Point mutations in a nanobody against holo-[acyl-carrier-protein] synthase

The target is holo-[acyl-carrier-protein] synthase from unclassified Gammaproteobacteria.

Target sequence: MIYGVGTDICKLSRIESMKSLDAFAEKILSDNEKKIFSSKDETQKIKFLGLQFAAKEAFVKALGTGFKKPMMPNQISVLRNDEGKPIIEFDESIKSFINDLGIKSSHVSLSDDGGYAVAFVILEA

Starting nanobody, numbered sequentially along the chain: QVQLQESGGGLVQPGGSLRLSCAASGRIPGKVASSWFRQAPGKEREFVAVALTEVDIAFYADSVQGRFTVSRDDAKNTVYLQMNSLKPEDTAVYYCAILVEVRNGVRIGYWGQGTQVTVSS

Computed backbone of the complex, before any changes:
Amino acid sequence: MIYGVGTDICKLSRIESMKSLDAFAEKILSDNEKKIFSSKDETQKIKFLGLQFAAKEAFVKALGTGFKKPMMPNQISVLRNDEGKPIIEFDESIKSFINDLGIKSSHVSLSDDGGYAVAFVILEA
Amino acid sequence: QVQLQESGGGLVQPGGSLRLSCAASGRIPGKVASSWFRQAPGKEREFVAVALTEVDIAFYADSVQGRFTVSRDDAKNTVYLQMNSLKPEDTAVYYCAILVEVRNGVRIGYWGQGTQVTVSS
């Protein structure tokens, strides 16, 4: 059963114009994502941040709650599996919150093209 | 109230093609995407494809990637689903759905009535 759907579009020039990419990364990335971020050059960092931000915005739009306690952006990880497919993982601190909503699975699609990072999320119960 | 009218369903042999259309009766405030879902007998409704309104980007379910193409004609308030290389597993009622922005999220604001696609030899 479809619990919710969400989409978000992030203009990469907005990320590029930020005073500190590291400060933004600290605010929105999980520890596992920060490891990936730190290994990237500056152009790759901008694209990575745009994709992760769009994915997390799309996720909470699918959820319908926005980011609020107990859930914050850095408690969600958008990672890639061995085949390069984006997947969503939750910090232990929010797993019961997600389960209590009845969400059994999550799917995320990402694209970066034409100066935009774009995400689409489906939540199933 | 806005209504979605679907067309183009039918009976087709495996390997065949169909093109579905979904026309909206008017403008949809807050529209962020046009999408297709499907429901096979005895199964839950599942995602097929989505076309974003603001950018020319589409996403597809893994099961249809490379075989289906979603497109839109914004002037006609119409979304299309071109289905190629059809398989028996694609047999389902296909629903058009319009995603709308709401206060703290996105939701499916409108559903079509559905059109039957049957892939059978």
């Amino acid at each position: 059963m479809i619990y919710g759907v969400g989409t978000d579009i992030c203009k990469l020039s907005r990320i590029e114009s930020m005073k500190s990419l590291d400060a933004f990364a600290e605010k929105i990335l999980s520890d596992n994502e920060k490891k990936i971020f730190s290994s990237k050059d500056e152009t790759q960092k901008i694209k990575f941040l745009g994709l992760q931000f769009a994915a997390k915005e799309a996720f909470v739009k699918a959820l319908g709650t926005g980011f609020k306690k107990p859930m914050m952006p850095n408690q969600i990880s958008v990672l890639r599996n061995d085949e390069g497919k984006p997947i969503i993982e939750f910090d232990e601190s929010i797993k019961s919150f997600i389960n209590d909503l009845g969400i059994k699975s999550s799917h995320v699609s990402l694209s970066d093209d034409g100066g935009y990072a774009v995400a689409f999320v489906i939540l199933e119960a | 109230q806005v209504q979605l009218q679907e067309s183009g369903g039918g009976l087709v042999q495996p390997g065949g093609s169909l093109r579905l259309s979904c026309a909206a009766s008017g403008r949809i405030p807050g529209k962020v995407a046009s999408s297709w879902f499907r429901q096979a007998p005895g199964k839950e409704r599942e995602f097929v494809a989505v076309a974003l309104t603001e950018v020319d980007i589409a996403f597809y379910a893994d099961s249809v990637q490379g075989r289906f193409t979603v497109s839109r004609d914004d002037a006609k308030n119409t979304v299309y689903l071109q289905m190629n290389s059809l398989k028996p597993e694609d047999t389902a009622v296909y629903y058009c759905a319009i995603l709308v922005e709401v206060r703290n999220g996105v939701r499916i604001g409108y559903w079509g009535q559905g059109t039957q696609v049957t892939v059978s030899s």

All structures and binding outcomes described here are computed predictions, not experimental measurements.

1. With the starting nanobody as the baseline, the first candidate has serine in place of Asn104, a CDR3 residue that grazes target Val60, Lys61, Gly64, Thr65 and Gly66. Computed binding goes down. Serine only brushes Gly64 and Thr65. Binder Glu101 gains a salt bridge to target Lys61, while binder Val55 loses target Tyr116. The lost contacts may together outweigh the new charge pair.

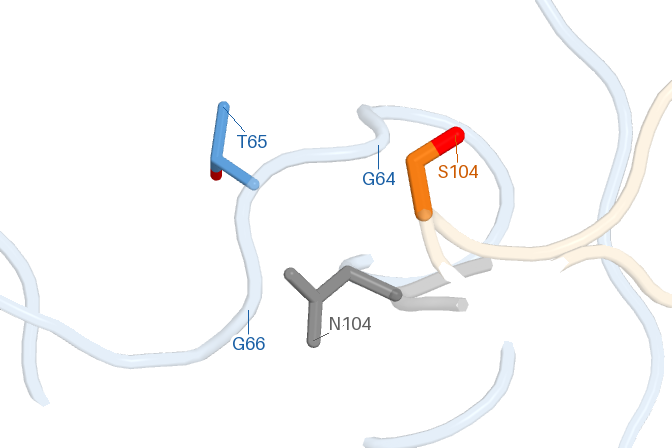
Serine (orange) in place of binder Asn104 (gray), with target Gly64, Thr65 and Gly66 (blue). Throughout, dashed lines are the polar contacts of just the one model drawn; the text counts only contacts that most of the models share.

2. This candidate has phenylalanine in place of Val106, which lies in CDR3 against target Val5, Gly6 and Lys61 and shares a backbone hydrogen bond with Lys61. Predicted affinity is lower. The ring trades Val5 for target Thr7 and the hydrogen bond disappears. Binder Val32 loses Thr7, and binder Val55 loses target Tyr116. The ring is probably too bulky to sit where valine does.

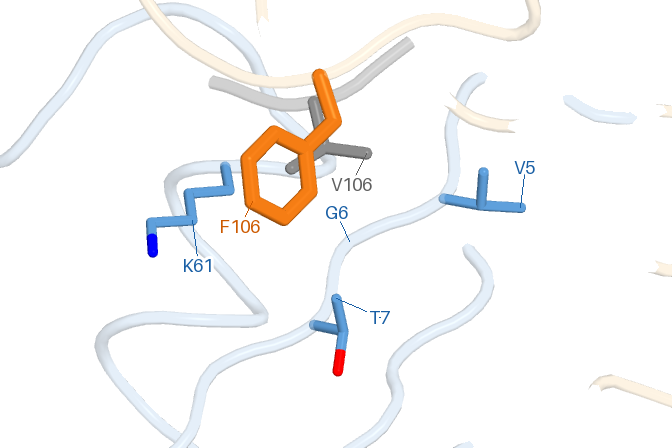
Phenylalanine in place of binder Val106, with target Val5, Gly6, Thr7 and Lys61.

3. The mutation is glycine in place of Val55, a CDR2 residue resting on target Ile9 and Tyr116. Computed binding goes down sharply. Glycine keeps no stable contact, and a new contact between binder Phe59 and target Ala119 does not compensate. Removing the side chain likely uncovers a hydrophobic patch and may loosen the loop.

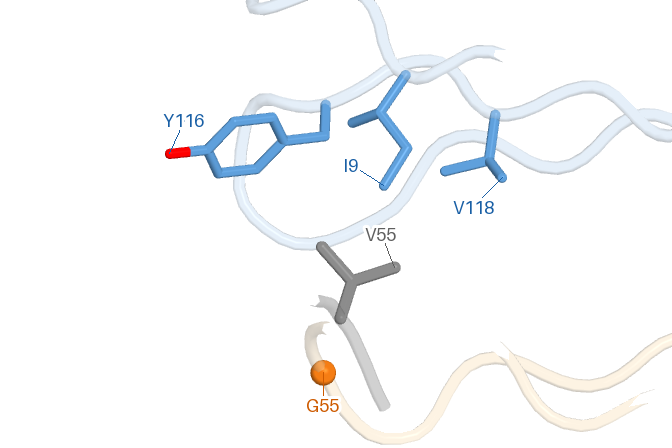
Glycine in place of binder Val55, with target Ile9, Tyr116 and Val118.

4. Leucine goes in place of Val106, the binder residue against target Val5, Gly6 and Lys61. The result is lower predicted affinity. The backbone hydrogen bond to Lys61 survives, but leucine shifts from Val5 to target Thr7, which binder Val32 no longer touches. Phenylalanine makes the same shift, suggesting that side-chain fit matters even when the bond holds.

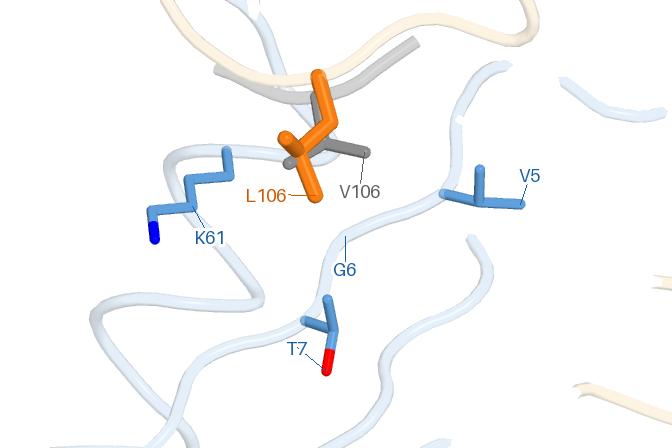
Leucine in place of binder Val106, with target Val5, Gly6, Thr7 and Lys61.

5. Here CDR3 carries valine in place of Leu99, which contacts target Val5. Computed binding falls. Valine still reaches Val5 and no other contact changes, so the contacts do not explain the decline. The shorter side chain may fill the space less completely.

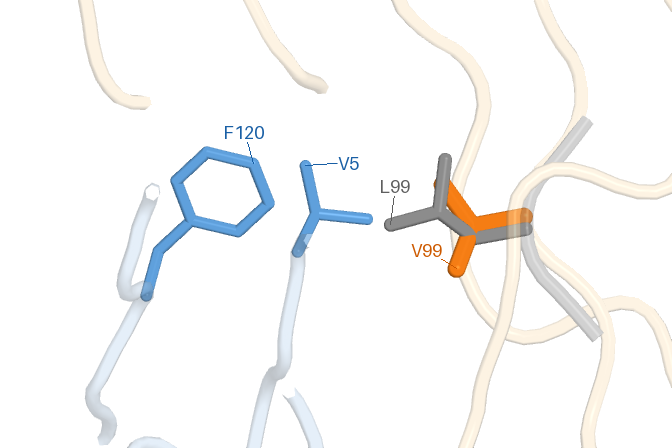
Valine in place of binder Leu99, with target Val5 and Phe120.

6. Two mutations come together: methionine in place of Ile57, which sits in CDR2 on target Ser111 and Val118, and glycine in place of Asn104, which skims the target around Lys61 and Gly64. Predicted affinity is lower than the baseline's. Methionine keeps Val118 but leaves Ser111 for target Asp112 and Asp113. Glycine only grazes Lys61, which gains a salt bridge to binder Glu101. A nonpolar chain beside aspartates could be costly, as could a more flexible CDR3, but the effects cannot be separated.

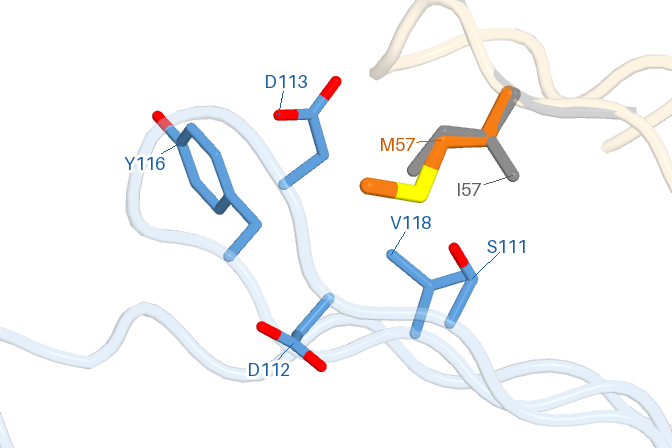
Methionine in place of binder Ile57, with target Ser111, Asp112, Asp113, Tyr116 and Val118.

7. The next candidate has glutamine in place of Ile57, the neighbor of target Ser111 and Val118. Computed binding goes down. Glutamine hydrogen-bonds to Ser111 and stays against Val118, while binder Val55 loses target Tyr116. The new bond perhaps fails to repay the cost of confining a flexible, polar side chain.

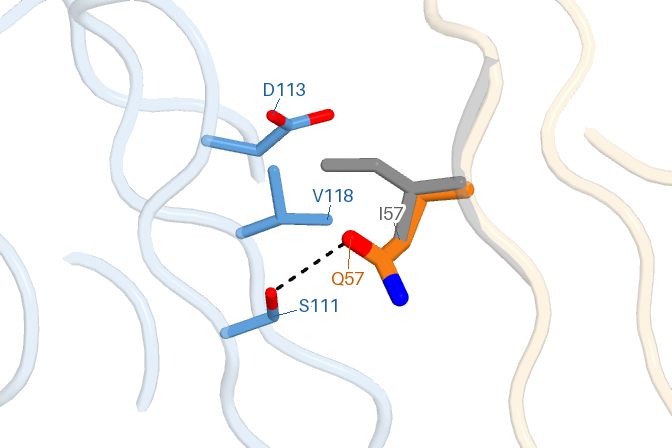
Glutamine in place of binder Ile57, with target Ser111, Asp113 and Val118.

8. Valine is tried in place of Ile57, again at the contact with target Ser111 and Val118. Predicted affinity is higher, and this candidate becomes the baseline. Valine retains only Val118, so added contact does not account for the gain. Taken with methionine and glutamine, the result suggests that a compact, branched, nonpolar residue fits most easily.

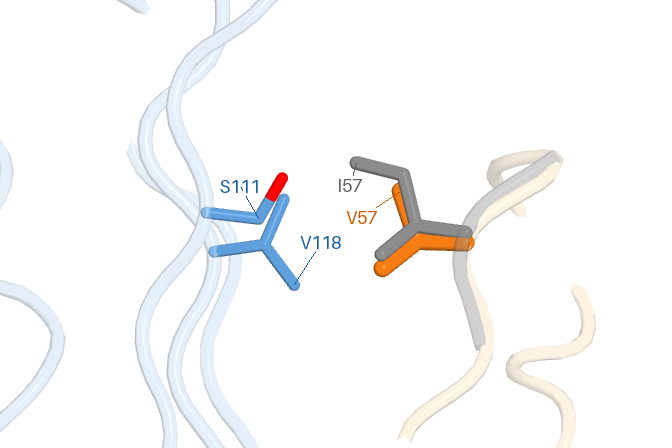
Valine in place of binder Ile57, with target Ser111 and Val118.

9. On the Val57 baseline, tyrosine goes in place of Val50, a CDR2 residue that meets target Phe120. Computed binding drops steeply. The nanobody can no longer be placed reliably on the target, so no new contacts can be assigned. A large ring may crowd Phe120 and hold the surfaces apart.

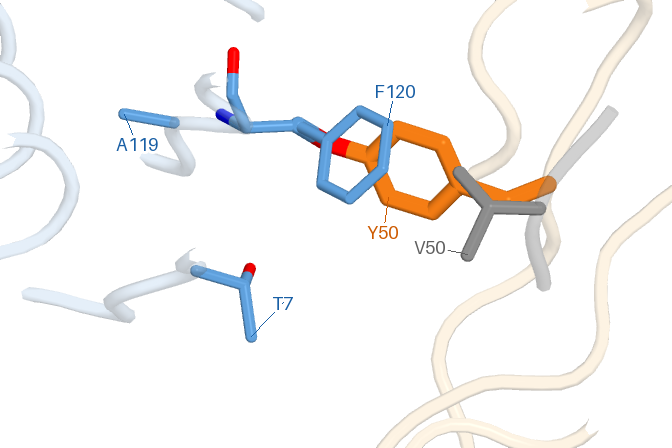
Tyrosine in place of binder Val50, with target Thr7, Ala119 and Phe120.

10. Leucine in place of Val106 returns, now alongside binder Val57, at the contact with target Val5, Gly6 and Lys61. Predicted affinity is much lower. Leucine again keeps the backbone bond and exchanges Val5 for target Thr7. Binder Ile108 also loses Val5, and binder Val32 loses Thr7. Binder Leu52 moves from target Ile9 to Thr7, while binder Glu54 picks up Ile9. Poorer coverage of Val5 is a plausible cause.

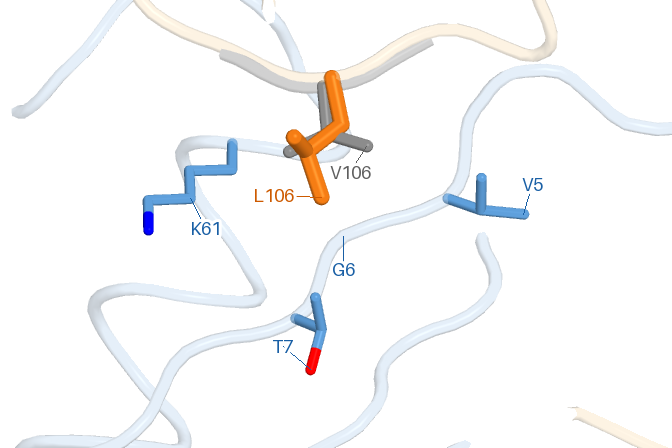
Leucine in place of binder Val106, with target Val5, Gly6, Thr7 and Lys61.

11. This candidate carries leucine in place of Ile108, another CDR3 residue on target Val5. Computed binding goes up, and Leu108 joins Val57 in the baseline. Leucine touches the same target residue, so the contacts leave the gain unexplained. Moving the branch point outward may let an equally sized side chain settle more comfortably.

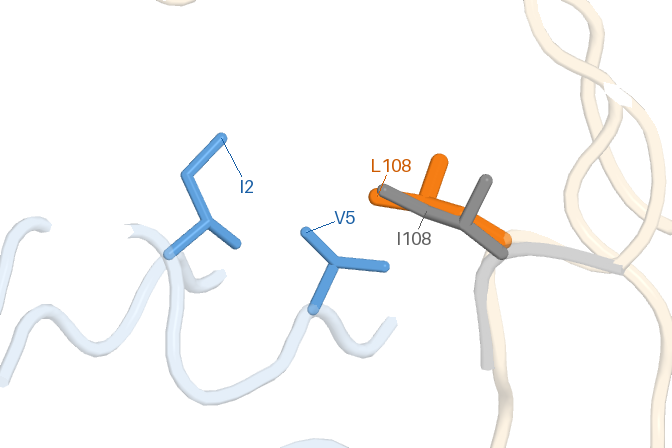
Leucine in place of binder Ile108, with target Ile2 and Val5.

12. The mutation is asparagine in place of Phe59, whose ring in CDR2 spans target Ser109, Leu110, Ser111, Val118 and Phe120. Predicted affinity is far lower, and no trustworthy bound arrangement emerges. A small polar amide probably cannot replace a broad nonpolar face lying across the target's strands.

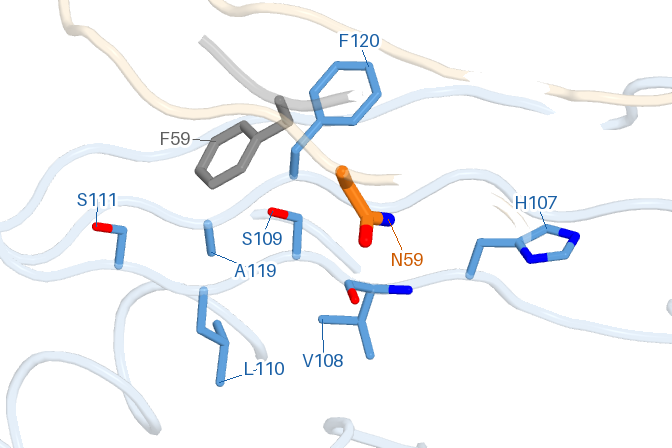
Asparagine in place of binder Phe59, with target His107, Val108, Ser109, Leu110, Ser111, Ala119 and Phe120.

13. Phenylalanine goes in place of Leu52, a CDR2 residue that touches target Ile9 and Val118 in this baseline. Computed binding is essentially unchanged, and the baseline stays. The ring adds target Thr7, and binder Leu99 gains target Phe120, but binder Val106 loses both its packing and its backbone bond with target Lys61. The gains and losses may cancel.

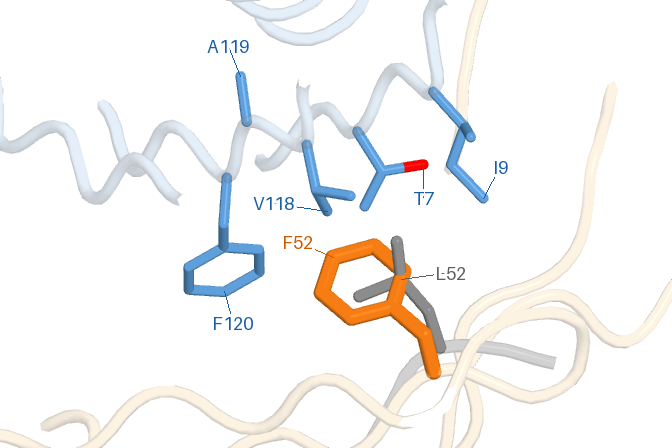
Phenylalanine in place of binder Leu52, with target Thr7, Ile9, Val118, Ala119 and Phe120.

14. The binder next has alanine in place of Leu99, which leans on target Val5. Computed binding goes down by a wide margin. Alanine scarcely reaches Val5, and binder Leu52 and Val55 lose target Ile9 and Tyr116, respectively. Together with the valine result, this suggests that position 99 needs leucine's reach.

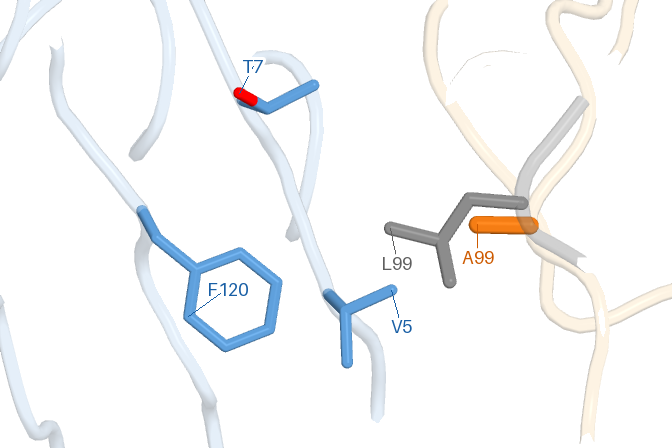
Alanine in place of binder Leu99, with target Val5, Thr7 and Phe120.

15. This candidate combines phenylalanine in place of Val50, which contacts target Phe120, with tyrosine in place of Asn104, which now rests on target Thr65. Predicted affinity is much lower. Phenylalanine still meets Phe120, while tyrosine lies on target Gly64. Binder Leu52 gains target Thr7, but binder Val106 loses its packing and backbone bond with target Lys61. Crowding at position 50 would agree with candidate 9, although either mutation could be responsible.

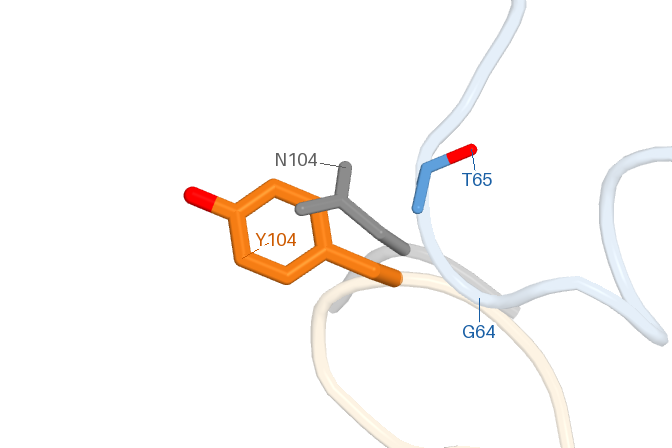
Tyrosine in place of binder Asn104, with target Gly64 and Thr65.

16. Phenylalanine in place of Leu52, at target Ile9 and Val118, is paired with lysine in place of Arg103, a CDR3 residue without lasting target contact. Computed binding stays about level, and neither mutation is kept. Lysine is equally unengaged. The ring adds target Thr7, and binder Val106 again loses its hold on target Lys61. The resemblance to candidate 13 suggests that lysine changes little.

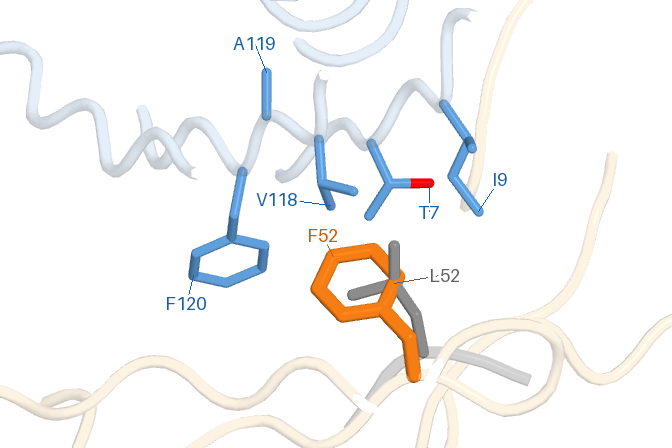
Phenylalanine in place of binder Leu52, with target Thr7, Ile9, Val118, Ala119 and Phe120.

17. The mutations are proline in place of Leu52, which touches target Ile9 and Val118, and serine in place of Gly105, a CDR3 residue that grazes target Lys61. Predicted affinity is about the same, so the baseline stands. Proline keeps only Val118, and serine brushes target Lys61 and Gly64. Binder Val55, Val57 and Glu101 gain contacts with target Val118, Asp113 and Lys61, respectively, which may offset the lost Ile9 contact.

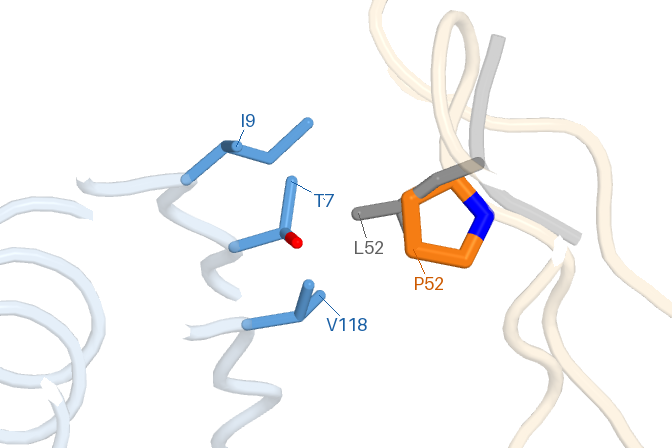
Proline in place of binder Leu52, with target Thr7, Ile9 and Val118.

18. Phenylalanine in place of Leu52, at target Ile9 and Val118, now accompanies serine in place of Gly105, at the edge of target Lys61. Computed binding goes up, and both mutations enter the baseline. The ring covers target Thr7, Ile9, Val118 and Phe120, while serine lightly touches target Lys61 and Gly64. Binder Leu99 gains Phe120, binder Glu101 lies against Lys61 and forms a salt bridge with it, and binder Val106 keeps its backbone bond. Phenylalanine alone is neutral, as is serine with proline, so the gain seems to depend on the pairing. Serine may steady CDR3 at Lys61 while the ring extends the packing.

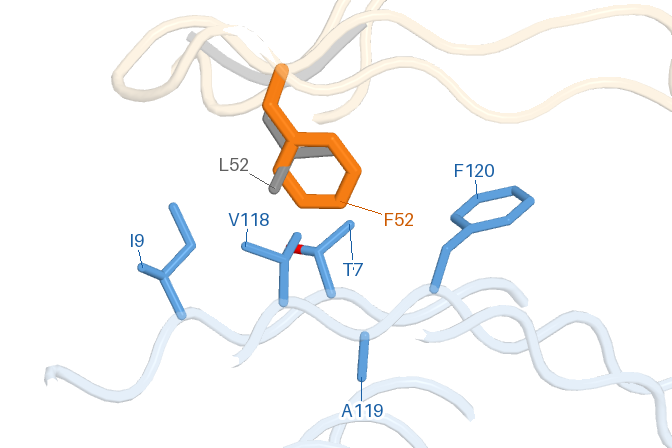
Phenylalanine in place of binder Leu52, with target Thr7, Ile9, Val118, Ala119 and Phe120.

Candidate 18 is the best design overall, carrying Phe52, Val57, Ser105 and Leu108. Its predicted affinity is much higher than the starting nanobody's, and its interface is modelled with confidence.

Final sequence: QVQLQESGGGLVQPGGSLRLSCAASGRIPGKVASSWFRQAPGKEREFVAVAFTEVDVAFYADSVQGRFTVSRDDAKNTVYLQMNSLKPEDTAVYYCAILVEVRNSVRLGYWGQGTQVTVSS

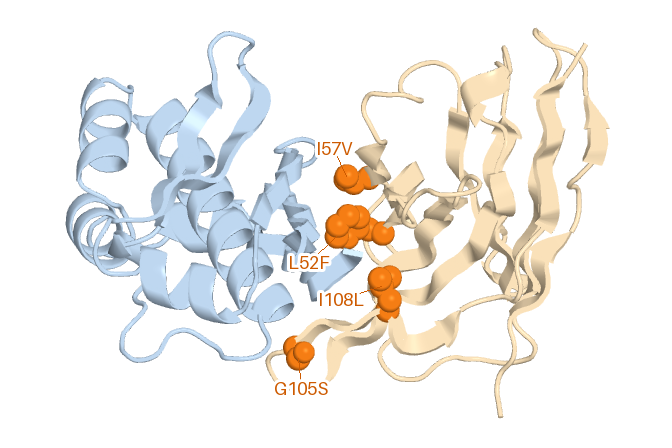
The final complex, with the target in pale blue, the binder in pale orange and the side chains that differ from the start as orange spheres.

The predictions favor a binder that covers the target's strands with closely fitted nonpolar side chains. In CDR2, this means an aromatic Phe59 spanning target Ser109 to Ser111, Val118 and Phe120, with compact valines at binder positions 50, 55 and 57. Val50 meets target Phe120, Val55 covers target Ile9 and Tyr116, and Val57 meets target Val118. Binder Phe52 is favored when paired with Ser105.

In CDR3, the predictions favor Leu99, Val106 and Leu108 gathered around target Val5, with the backbone of Val106 bonded to target Lys61. The salt bridge from binder Glu101 to Lys61 may help, but it also appears in candidates with lower predicted affinity. In the framework, Phe37 meets target Ile2, Glu44 hydrogen-bonds to the backbone of target Met1, Phe47 lies on target Phe120 and Ile122, and Asp62 pairs with target Lys85, though no mutation tests these contacts.

The changes to avoid, by these predictions, are smaller side chains at binder positions 55 and 99, larger ones at 106, an aromatic ring at 50, a small polar residue at 59 and a long, flexible one at 57. No candidate that replaces binder Asn104 matches its baseline in computed binding, so that residue is best kept.